Researcher: The surface in question lies on a bacterial Schlafen AlbA-2 domain-containing protein, where an N-terminal helix meets several strands and their loops. The binder is an antibody Fv, and each chain is numbered sequentially.

Target: MTKQELQNKLQDMEWEDFEVKLAIGGVPKSVWESVSAFSNTAGGWLIFGIEEKNGIFNIFGVSNPSKIEHEFLNSLNGEKFNIKIRVNSYKYNFDDKIVLAFYIPISKQKPVYFNSLSNSFIRSGSADRRAL

Starting design: VH: QVQLVQSGAEVKKPGSSVKVSCKASGYSFTYSFISWVRQAPGQGLEYLGYILAYNGKTNYNEKFKGRVTITADKSTSTAYMELSSLRSEDTAVYYCARTNVWVVFDESSEVWGQGTMVTVSS VL: DVVMTQSPLSLPVTLGQPASISCRSSQSLLDSNGWTYRNWFQQRPGQSPRRLIYKLSNRDSGVPDRFSGSGSGTDFTLKISRVEAEDVGVYYCMQLWDSNQTFGQGTKLEIK

A model of the two together, with the target as the first chain:
Amino acid sequence: MTKQELQNKLQDMEWEDFEVKLAIGGVPKSVWESVSAFSNTAGGWLIFGIEEKNGIFNIFGVSNPSKIEHEFLNSLNGEKFNIKIRVNSYKYNFDDKIVLAFYIPISKQKPVYFNSLSNSFIRSGSADRRAL
Amino acid sequence: QVQLVQSGAEVKKPGSSVKVSCKASGYSFTYSFISWVRQAPGQGLEYLGYILAYNGKTNYNEKFKGRVTITADKSTSTAYMELSSLRSEDTAVYYCARTNVWVVFDESSEVWGQGTMVTVSS
Amino acid sequence: DVVMTQSPLSLPVTLGQPASISCRSSQSLLDSNGWTYRNWFQQRPGQSPRRLIYKLSNRDSGVPDRFSGSGSGTDFTLKISRVEAEDVGVYYCMQLWDSNQTFGQGTKLEIK
């Protein structure tokens, strides 16, 4: 997968359609908020290995792509959420930096939440906002 | 072929406002990080602020304390800088500059507008 | 606020000789991940500024190999290995830290 392919995917999406995470130290709580928000709104892309800072995006890559991918997918297919969430996963290589991308589909079963109903989120612009 | 074209020179009275436009062409405006910089005659470069076109987020130099407003209109691929409560020391050439917010895709592409002279005199 | 101190402010150079311009920040400009946004700009007489170096050491497209950038957390340097006539102008360092952009005072490069 090439830089041009990632650029094309990002250029074809509105900001409401994607969220980037650095994913240092594992999968942070904000990842689950984004999964909930995408599932409840219109779907979108969750992208690991990218840092957003000062409005600028830099590709760092994930340190252990296979481990992070397995942990993320096992959470979606396990009991983390009130439903099982099946996603497509993609791996991009940028100068030996691996970026993981996941398309989170809109759910027919709403609200989608994790742990408790109060952890239900929606997309509003480029941000996740708590529903209810 | 990436270009930034700014609005024309302006002469203003102290206490008034000026709004300078910066129209982009030759690439997607959505991923633009647009900065505004000024240069008083014979002086160096001074940062005013920036806007991220994709989400409208702004940042302003504290020196201007609410006198500067930066906006962007994605439908026209145009950014604007408005400076209010003009003073004679605001006489300067005002530049816009654009880079891509995605550093990996913007390896060698920062583009500057031609500059807009704003003269503040009574 | 980050203060940028650029030196020298005036730099007369003989054609074909090297030149060096330095910039010092009031604090380290490396984040915990090694990210840094420090640039060098050239402004030829009567022209808009032009970026030469981005992210400390990367040359912009069309910038000759005689230009190079390097630095540490608080110091960064622009070097011209062999000055040519078209290099006349004012050079500015710049940083973006915590959403704040700051320019150095400028260095006027002249041919003696």

Modeller: Every structure here, and every gain, loss or tie, is estimated by computation rather than measured.

Researcher: What do light-chain Asp31→Glu and Trp35→Leu, both in CDR-L1, do to the start?

Modeller: The variant scores below it. One change lengthens an acid and the other removes a large aromatic ring, but neither design has a reliable placement on the target, so contacts cannot explain the drop. The start remains the working design.

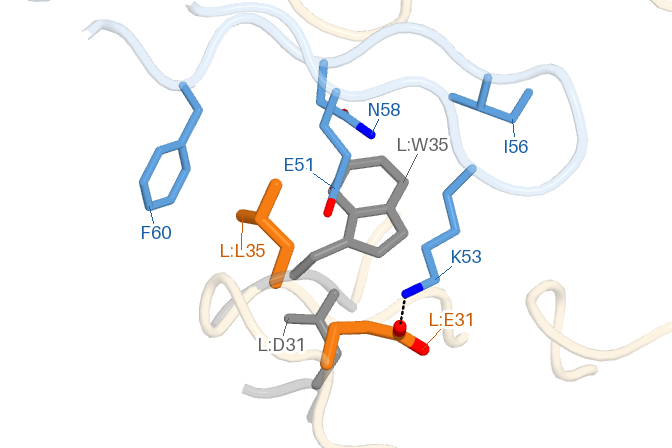
Light-chain Asp31→Glu and Trp35→Leu, with old side chains gray, new ones orange, and target Glu51, Lys53 and Ile56 blue. Dashes in these pictures mark polar contacts in a single prediction; the text goes by what most predictions agree on, which may be fewer bonds.

Researcher: And heavy-chain Val103→Glu with Val104→Phe, in CDR-H3?

Modeller: Predicted binding is greatly improved, and this becomes the working design. The Fv now takes a definite position. Heavy-chain Glu103 rests against target Ile56 and forms a backbone-to-backbone hydrogen bond with target Phe57, while heavy-chain Phe104 nestles among target Leu6, Ile50, Ile59 and Phe94. An aromatic ring plausibly suits that greasy patch, though the two changes cannot be credited separately.

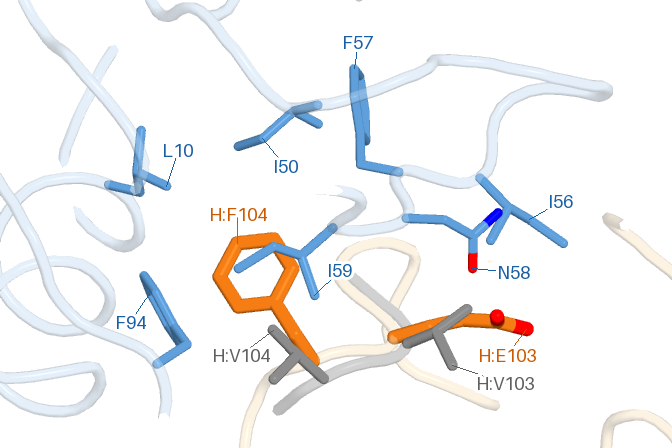
Heavy-chain Val103→Glu and Val104→Phe with target Ile50, Ile56, Phe57, Ile59 and Phe94.

Researcher: What about heavy-chain Trp102→His in CDR-H3 with light-chain Asp31→Tyr?

Modeller: It underperforms badly in silico. In the working design, the tryptophan lies against target Leu10, Phe18, Ile50 and Phe57, and the aspartate forms a salt bridge with target Lys53, though near the like-charged Glu51. The variant has no dependable placement. Either the smaller, more polar histidine or the lost charge could be responsible.

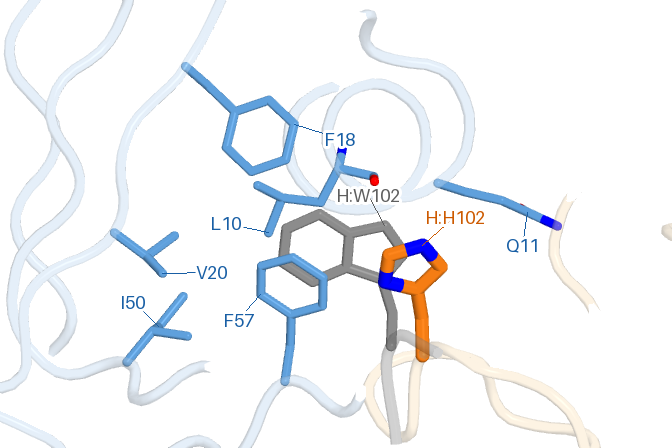
Heavy-chain Trp102→His with target Leu10, Phe18, Ile50 and Phe57.

Researcher: How does heavy-chain Phe104→Arg fare alongside light-chain Leu96→His in CDR-L3?

Modeller: It scores far below the working design, and its position becomes uncertain. Arginine brings a long, charged side chain to the phenylalanine's hydrophobic patch, and histidine replaces a leucine that touches target Asn54. The pairing leaves the blame unassigned.

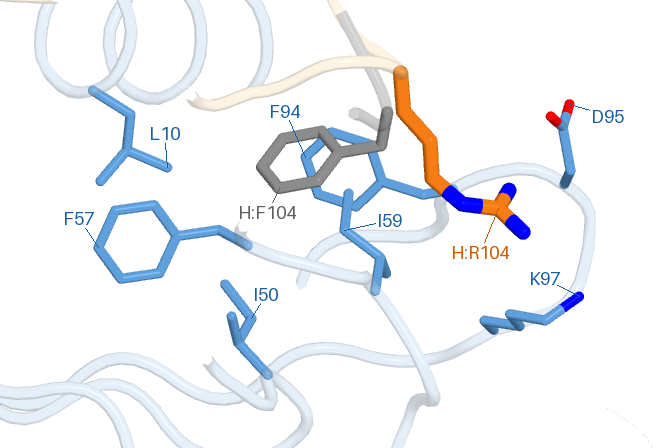
Heavy-chain Phe104→Arg with target Ile50, Ile59 and Phe94.

Researcher: And light-chain Trp97→Leu alone, also in CDR-L3?

Modeller: Predicted binding is essentially unchanged, so the change is not kept. Neither side chain makes lasting contact with the target. Other light-chain contacts with target Lys53 and Asn54 disappear at no evident cost, which suggests they contribute little.

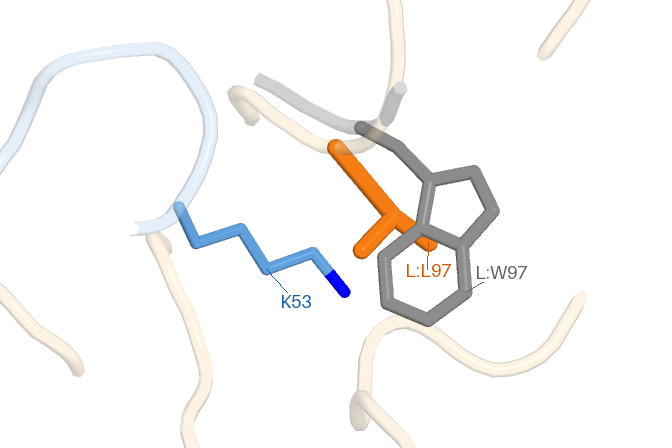
Light-chain Trp97→Leu with target Lys53.

Researcher: What follows from heavy-chain Trp102→Ile with light-chain Lys55→His in CDR-L2?

Modeller: Predicted binding is sharply reduced, and no clear binding mode remains. Isoleucine is hydrophobic but may be too small to cover the surface that tryptophan spans. The replaced lysine hydrogen-bonds to target Asn58, however, so its loss may also matter.

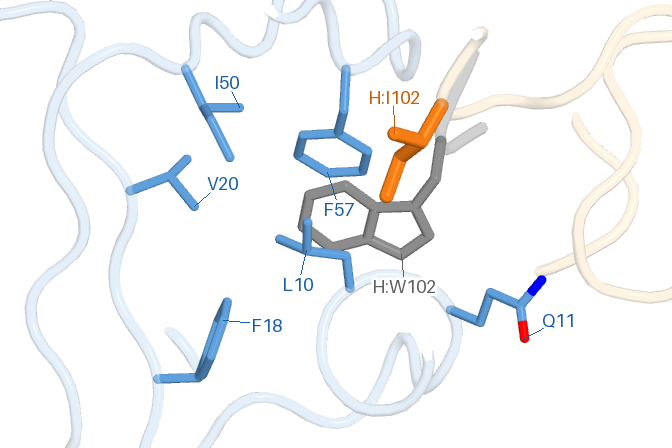
Heavy-chain Trp102→Ile with target Leu10, Phe18, Ile50 and Phe57.

Researcher: How about heavy-chain Tyr50→Gln, in CDR-H2?

Modeller: This single change scores far below the working design and leaves the Fv without a settled position. The tyrosine only grazes target Asn54, so its target contacts do not explain the loss. It may instead support the neighbouring binding loops.

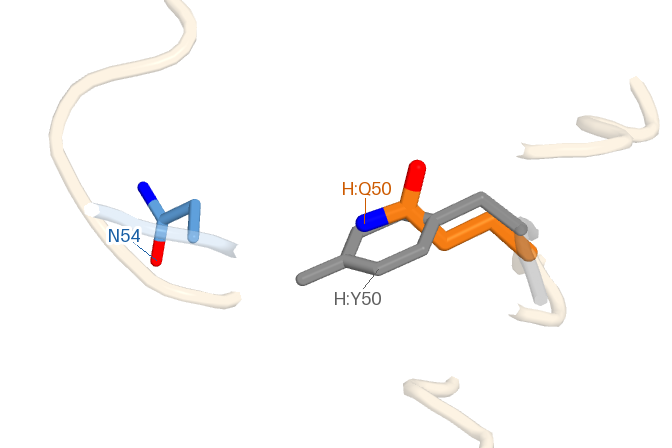
Heavy-chain Tyr50→Gln with target Asn54.

Researcher: Suppose heavy-chain Asn55→Asp in CDR-H2 comes with light-chain Ser99→Asp in CDR-L3?

Modeller: The pair underperforms heavily in silico. The original asparagine leans on target Trp15 and the serine hydrogen-bonds to target Asn54, whereas the variant cannot be placed reliably. Both changes add negative charge beside neutral partners, which may not repay the cost of shedding water.

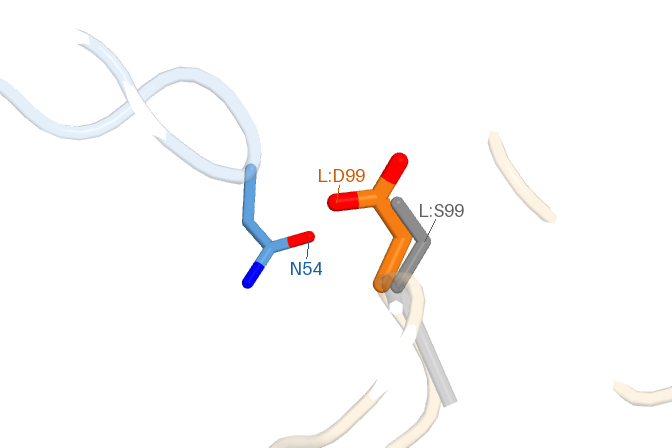
Light-chain Ser99→Asp with target Asn54, the variant laid onto the earlier design's pose.

Researcher: What does heavy-chain Phe104→Asp do by itself?

Modeller: It scores about level with the working design, which keeps phenylalanine. Aspartate gives up most of the ring's hydrophobic packing but still touches target Phe94 and hydrogen-bonds to the backbone of target Ile59. Heavy-chain Phe105 also reaches target Phe94, while backbone hydrogen bonds from heavy-chain Glu103 and light-chain Ser99 are lost. The gains apparently offset the losses, so this position need not be aromatic.

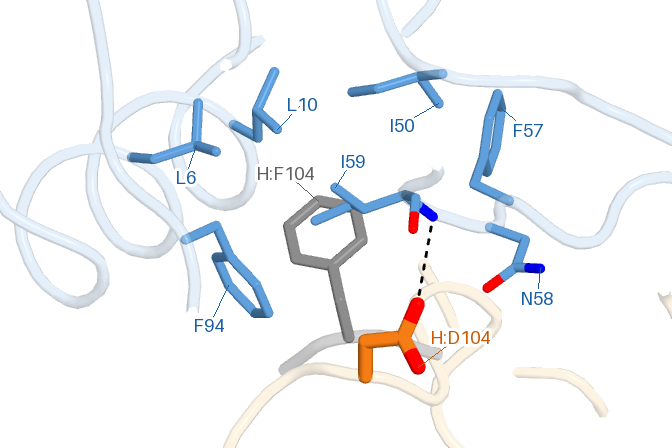
Heavy-chain Phe104→Asp with target Leu6, Ile50, Ile59 and Phe94.

Researcher: And heavy-chain Phe33→Leu in CDR-H1 with light-chain Tyr37→Leu in CDR-L1?

Modeller: Predicted binding is reduced. Both original rings press against target Ile56. The heavy-chain leucine keeps that contact and adds target Gly55, but the light-chain leucine only brushes target Asn54 and Ile56. Despite new contacts with target Glu14 and Asn54, heavy-chain Tyr54 loses its packing with target Trp15, and CDR-H3 loses contacts with target Phe57 and Ile50. One or both rings may help seat the Fv.

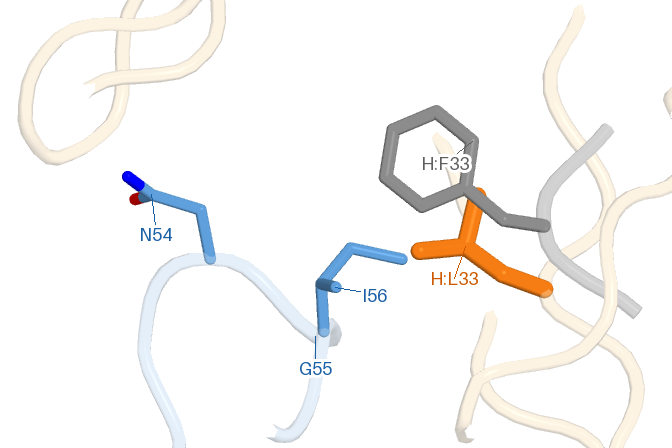
Heavy-chain Phe33→Leu with target Asn54, Gly55 and Ile56.

Researcher: What about the adjacent heavy-chain changes Phe104→Val and Phe105→Met?

Modeller: Together they score far below the working design. Valine retains only target Ile59 from the hydrophobic patch, adding a backbone hydrogen bond to target Gln7. Methionine stays against that glutamine but trades target Leu10 for Gln11. Thinner hydrophobic coverage is a plausible cause, although the tolerated aspartate argues against blaming the loss of ring 104 alone.

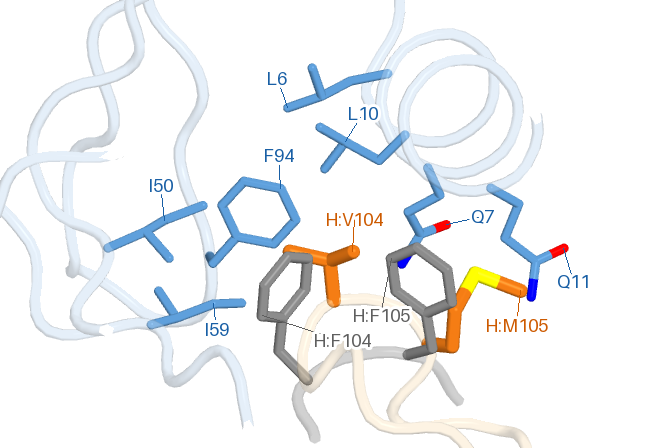
Heavy-chain Phe104→Val and Phe105→Met with target Gln7, Leu10, Gln11 and Ile59.

Researcher: How does light-chain Leu96→Thr compare?

Modeller: It outperforms the working design in silico and is carried forward. Leucine touches target Asn54, whereas the smaller, polar threonine has no persistent target contact. Other light-chain contacts with target Lys53, Asn54 and Ile56 also go, while heavy-chain Val101 gains packing against target Ile56. The benefit seems indirect, perhaps from letting CDR-H3 settle differently.

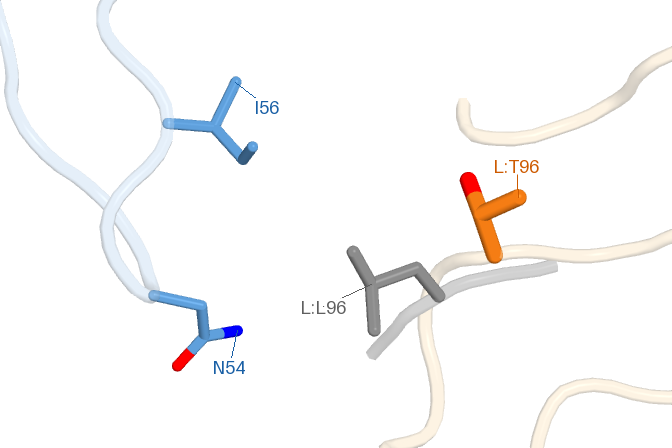
Light-chain Leu96→Thr with target Asn54 and Ile56.

Researcher: And heavy-chain Val101→Pro in CDR-H3 with light-chain Arg38→Leu in CDR-L1?

Modeller: Predicted binding is greatly reduced, with no trustworthy placement. The valine touches target Ile56 and Phe57 and hydrogen-bonds to the latter, backbone to backbone. Proline lacks an amide hydrogen and restricts the backbone, so it could disrupt that pairing. The arginine has no stable target contact, but could matter within the Fv.

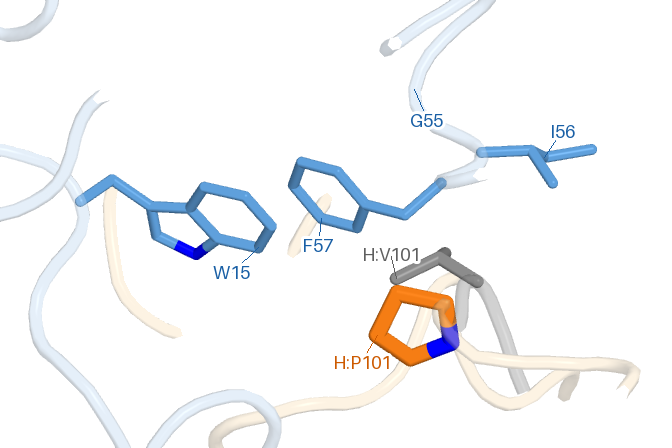
Heavy-chain Val101→Pro with target Trp15, Ile56 and Phe57.

Researcher: What happens with heavy-chain Tyr31→Arg in CDR-H1 and Glu103→Leu in CDR-H3?

Modeller: The variant underperforms in silico. Tyrosine lies against target Gln11 and Phe18 and hydrogen-bonds to the target backbone at Met13 and Trp15. Arginine bonds to that backbone at Leu10, Gln11 and Met13 but loses Phe18. Leucine preserves the pairing with target Phe57 and adds target Asn58. Although some contacts appear elsewhere, heavy-chain Tyr54 loses contacts with target Trp15, Gly55 and Phe57, which may outweigh them.

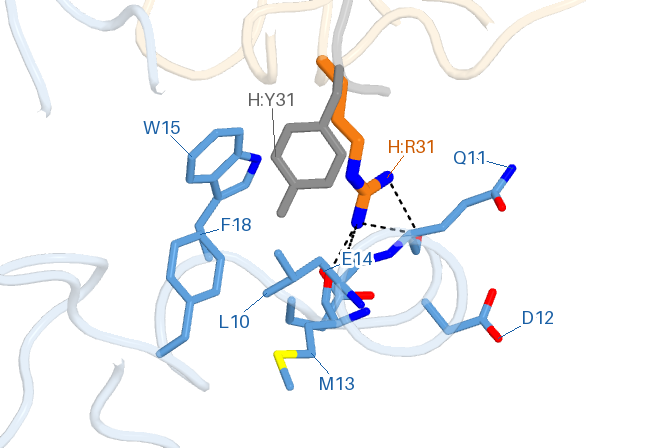
Heavy-chain Tyr31→Arg with target Gln11, Met13, Trp15 and Phe18.

Researcher: How about heavy-chain Glu103→Tyr with Asp106→Asn, both in CDR-H3?

Modeller: That scores below the working design. Tyrosine keeps the glutamate's contacts, but neutral asparagine loses the aspartate's salt bridge with target Lys3 and its backbone hydrogen bond to target Gln7. This looks the likelier cause, and extra packing elsewhere against target Gln11 and Met13 does not compensate.

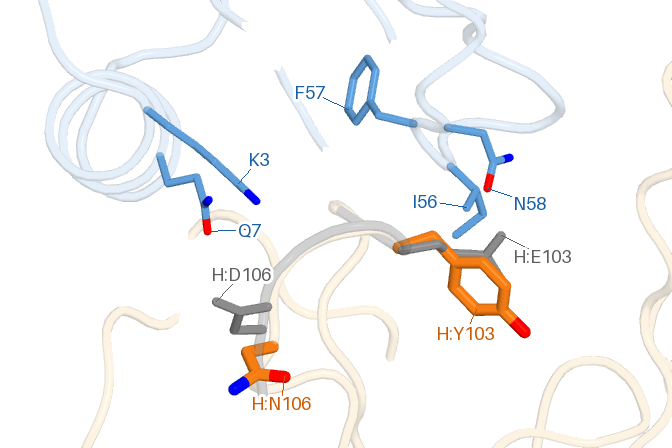
Heavy-chain Glu103→Tyr and Asp106→Asn with target Lys3, Gln7, Ile56 and Phe57.

Researcher: And heavy-chain Glu103→Tyr paired with Val101→Asn on the same chain?

Modeller: It underperforms by a wide margin in silico. Both original residues lie along target Ile56 and Phe57, and the variant has no well-defined position. Since the same tyrosine preserves those contacts in the previous variant, suspicion falls on polar asparagine replacing a hydrophobic, strand-favoring valine, or on the combination.

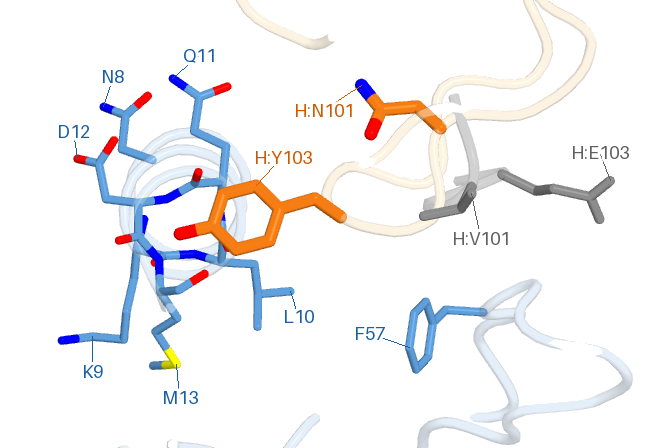
Heavy-chain Val101→Asn and Glu103→Tyr with target Leu10, Gln11 and Phe57, the variant laid onto the earlier design's pose.

Researcher: What about heavy-chain Glu103→Ser with light-chain Trp97→Leu?

Modeller: Predicted binding is improved, and both changes enter the working design. Serine gives up packing against target Ile56 but keeps the backbone pairing with target Phe57, adding hydrogen bonds to that backbone and to target Asn58. Light-chain position 97 still makes no lasting contact, and its change alone is neutral in the earlier variant, so the short hydroxyl side chain probably supplies the gain.

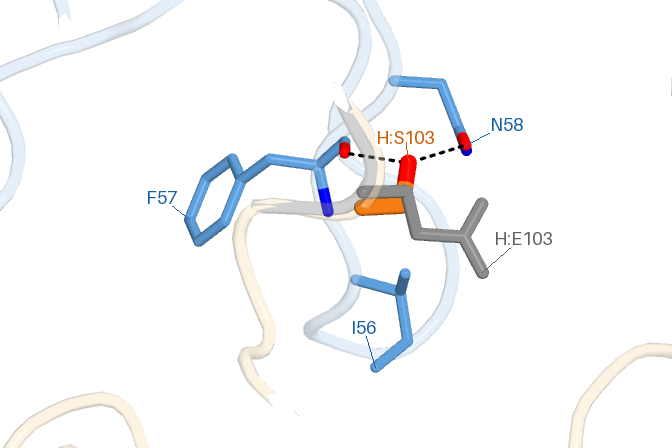
Heavy-chain Glu103→Ser with target Ile56, Phe57 and Asn58.

Researcher: Which design is best overall?

Modeller: That one, carrying heavy-chain Val103→Ser and Val104→Phe and light-chain Leu96→Thr and Trp97→Leu. It scores far above the start, and its interface is predicted with confidence.

Final design: VH: QVQLVQSGAEVKKPGSSVKVSCKASGYSFTYSFISWVRQAPGQGLEYLGYILAYNGKTNYNEKFKGRVTITADKSTSTAYMELSSLRSEDTAVYYCARTNVWSFFDESSEVWGQGTMVTVSS VL: DVVMTQSPLSLPVTLGQPASISCRSSQSLLDSNGWTYRNWFQQRPGQSPRRLIYKLSNRDSGVPDRFSGSGSGTDFTLKISRVEAEDVGVYYCMQTLDSNQTFGQGTKLEIK

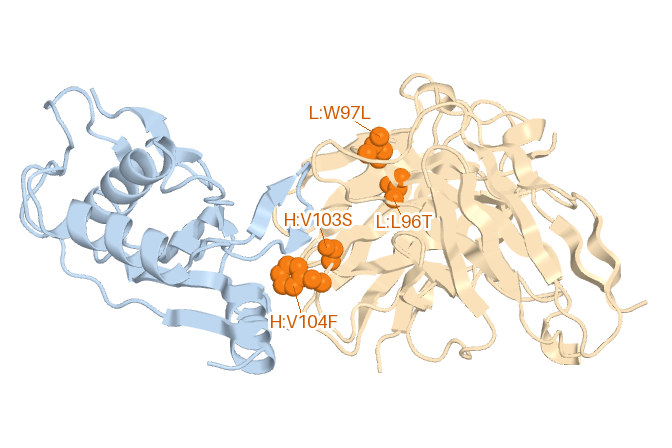
The whole final complex, target pale blue and binder pale orange, with side chains that differ from the start as orange spheres.

Researcher: So what does this target want from a binder?

Modeller: The predictions favor an interface led by the heavy chain, with CDR-H3 pairing along the backbone of target Phe57 through a hydrophobic Val101 and a small, hydrogen-bonding Ser103. Heavy-chain Trp102, Phe104 and Phe105 cover the hydrophobic surface around target Leu10, although aspartate is tolerated at 104. An acid at heavy-chain 106 meets target Lys3, while the rings of heavy-chain Tyr31, Phe33 and Tyr54 engage the region around target Trp15 and Ile56. Away from the main contacts, tyrosine is favored over glutamine at heavy-chain 50, and threonine over leucine at light-chain 96.

On the heavy chain, the predictions disfavor a smaller residue at 102, proline or asparagine at 101, arginine at 31 or 104, a neutral 106, and removing the rings at 104 and 105 together. They also disfavor added acids beside target Trp15 and Asn54. These cautions come from paired changes, so each position's share remains uncertain.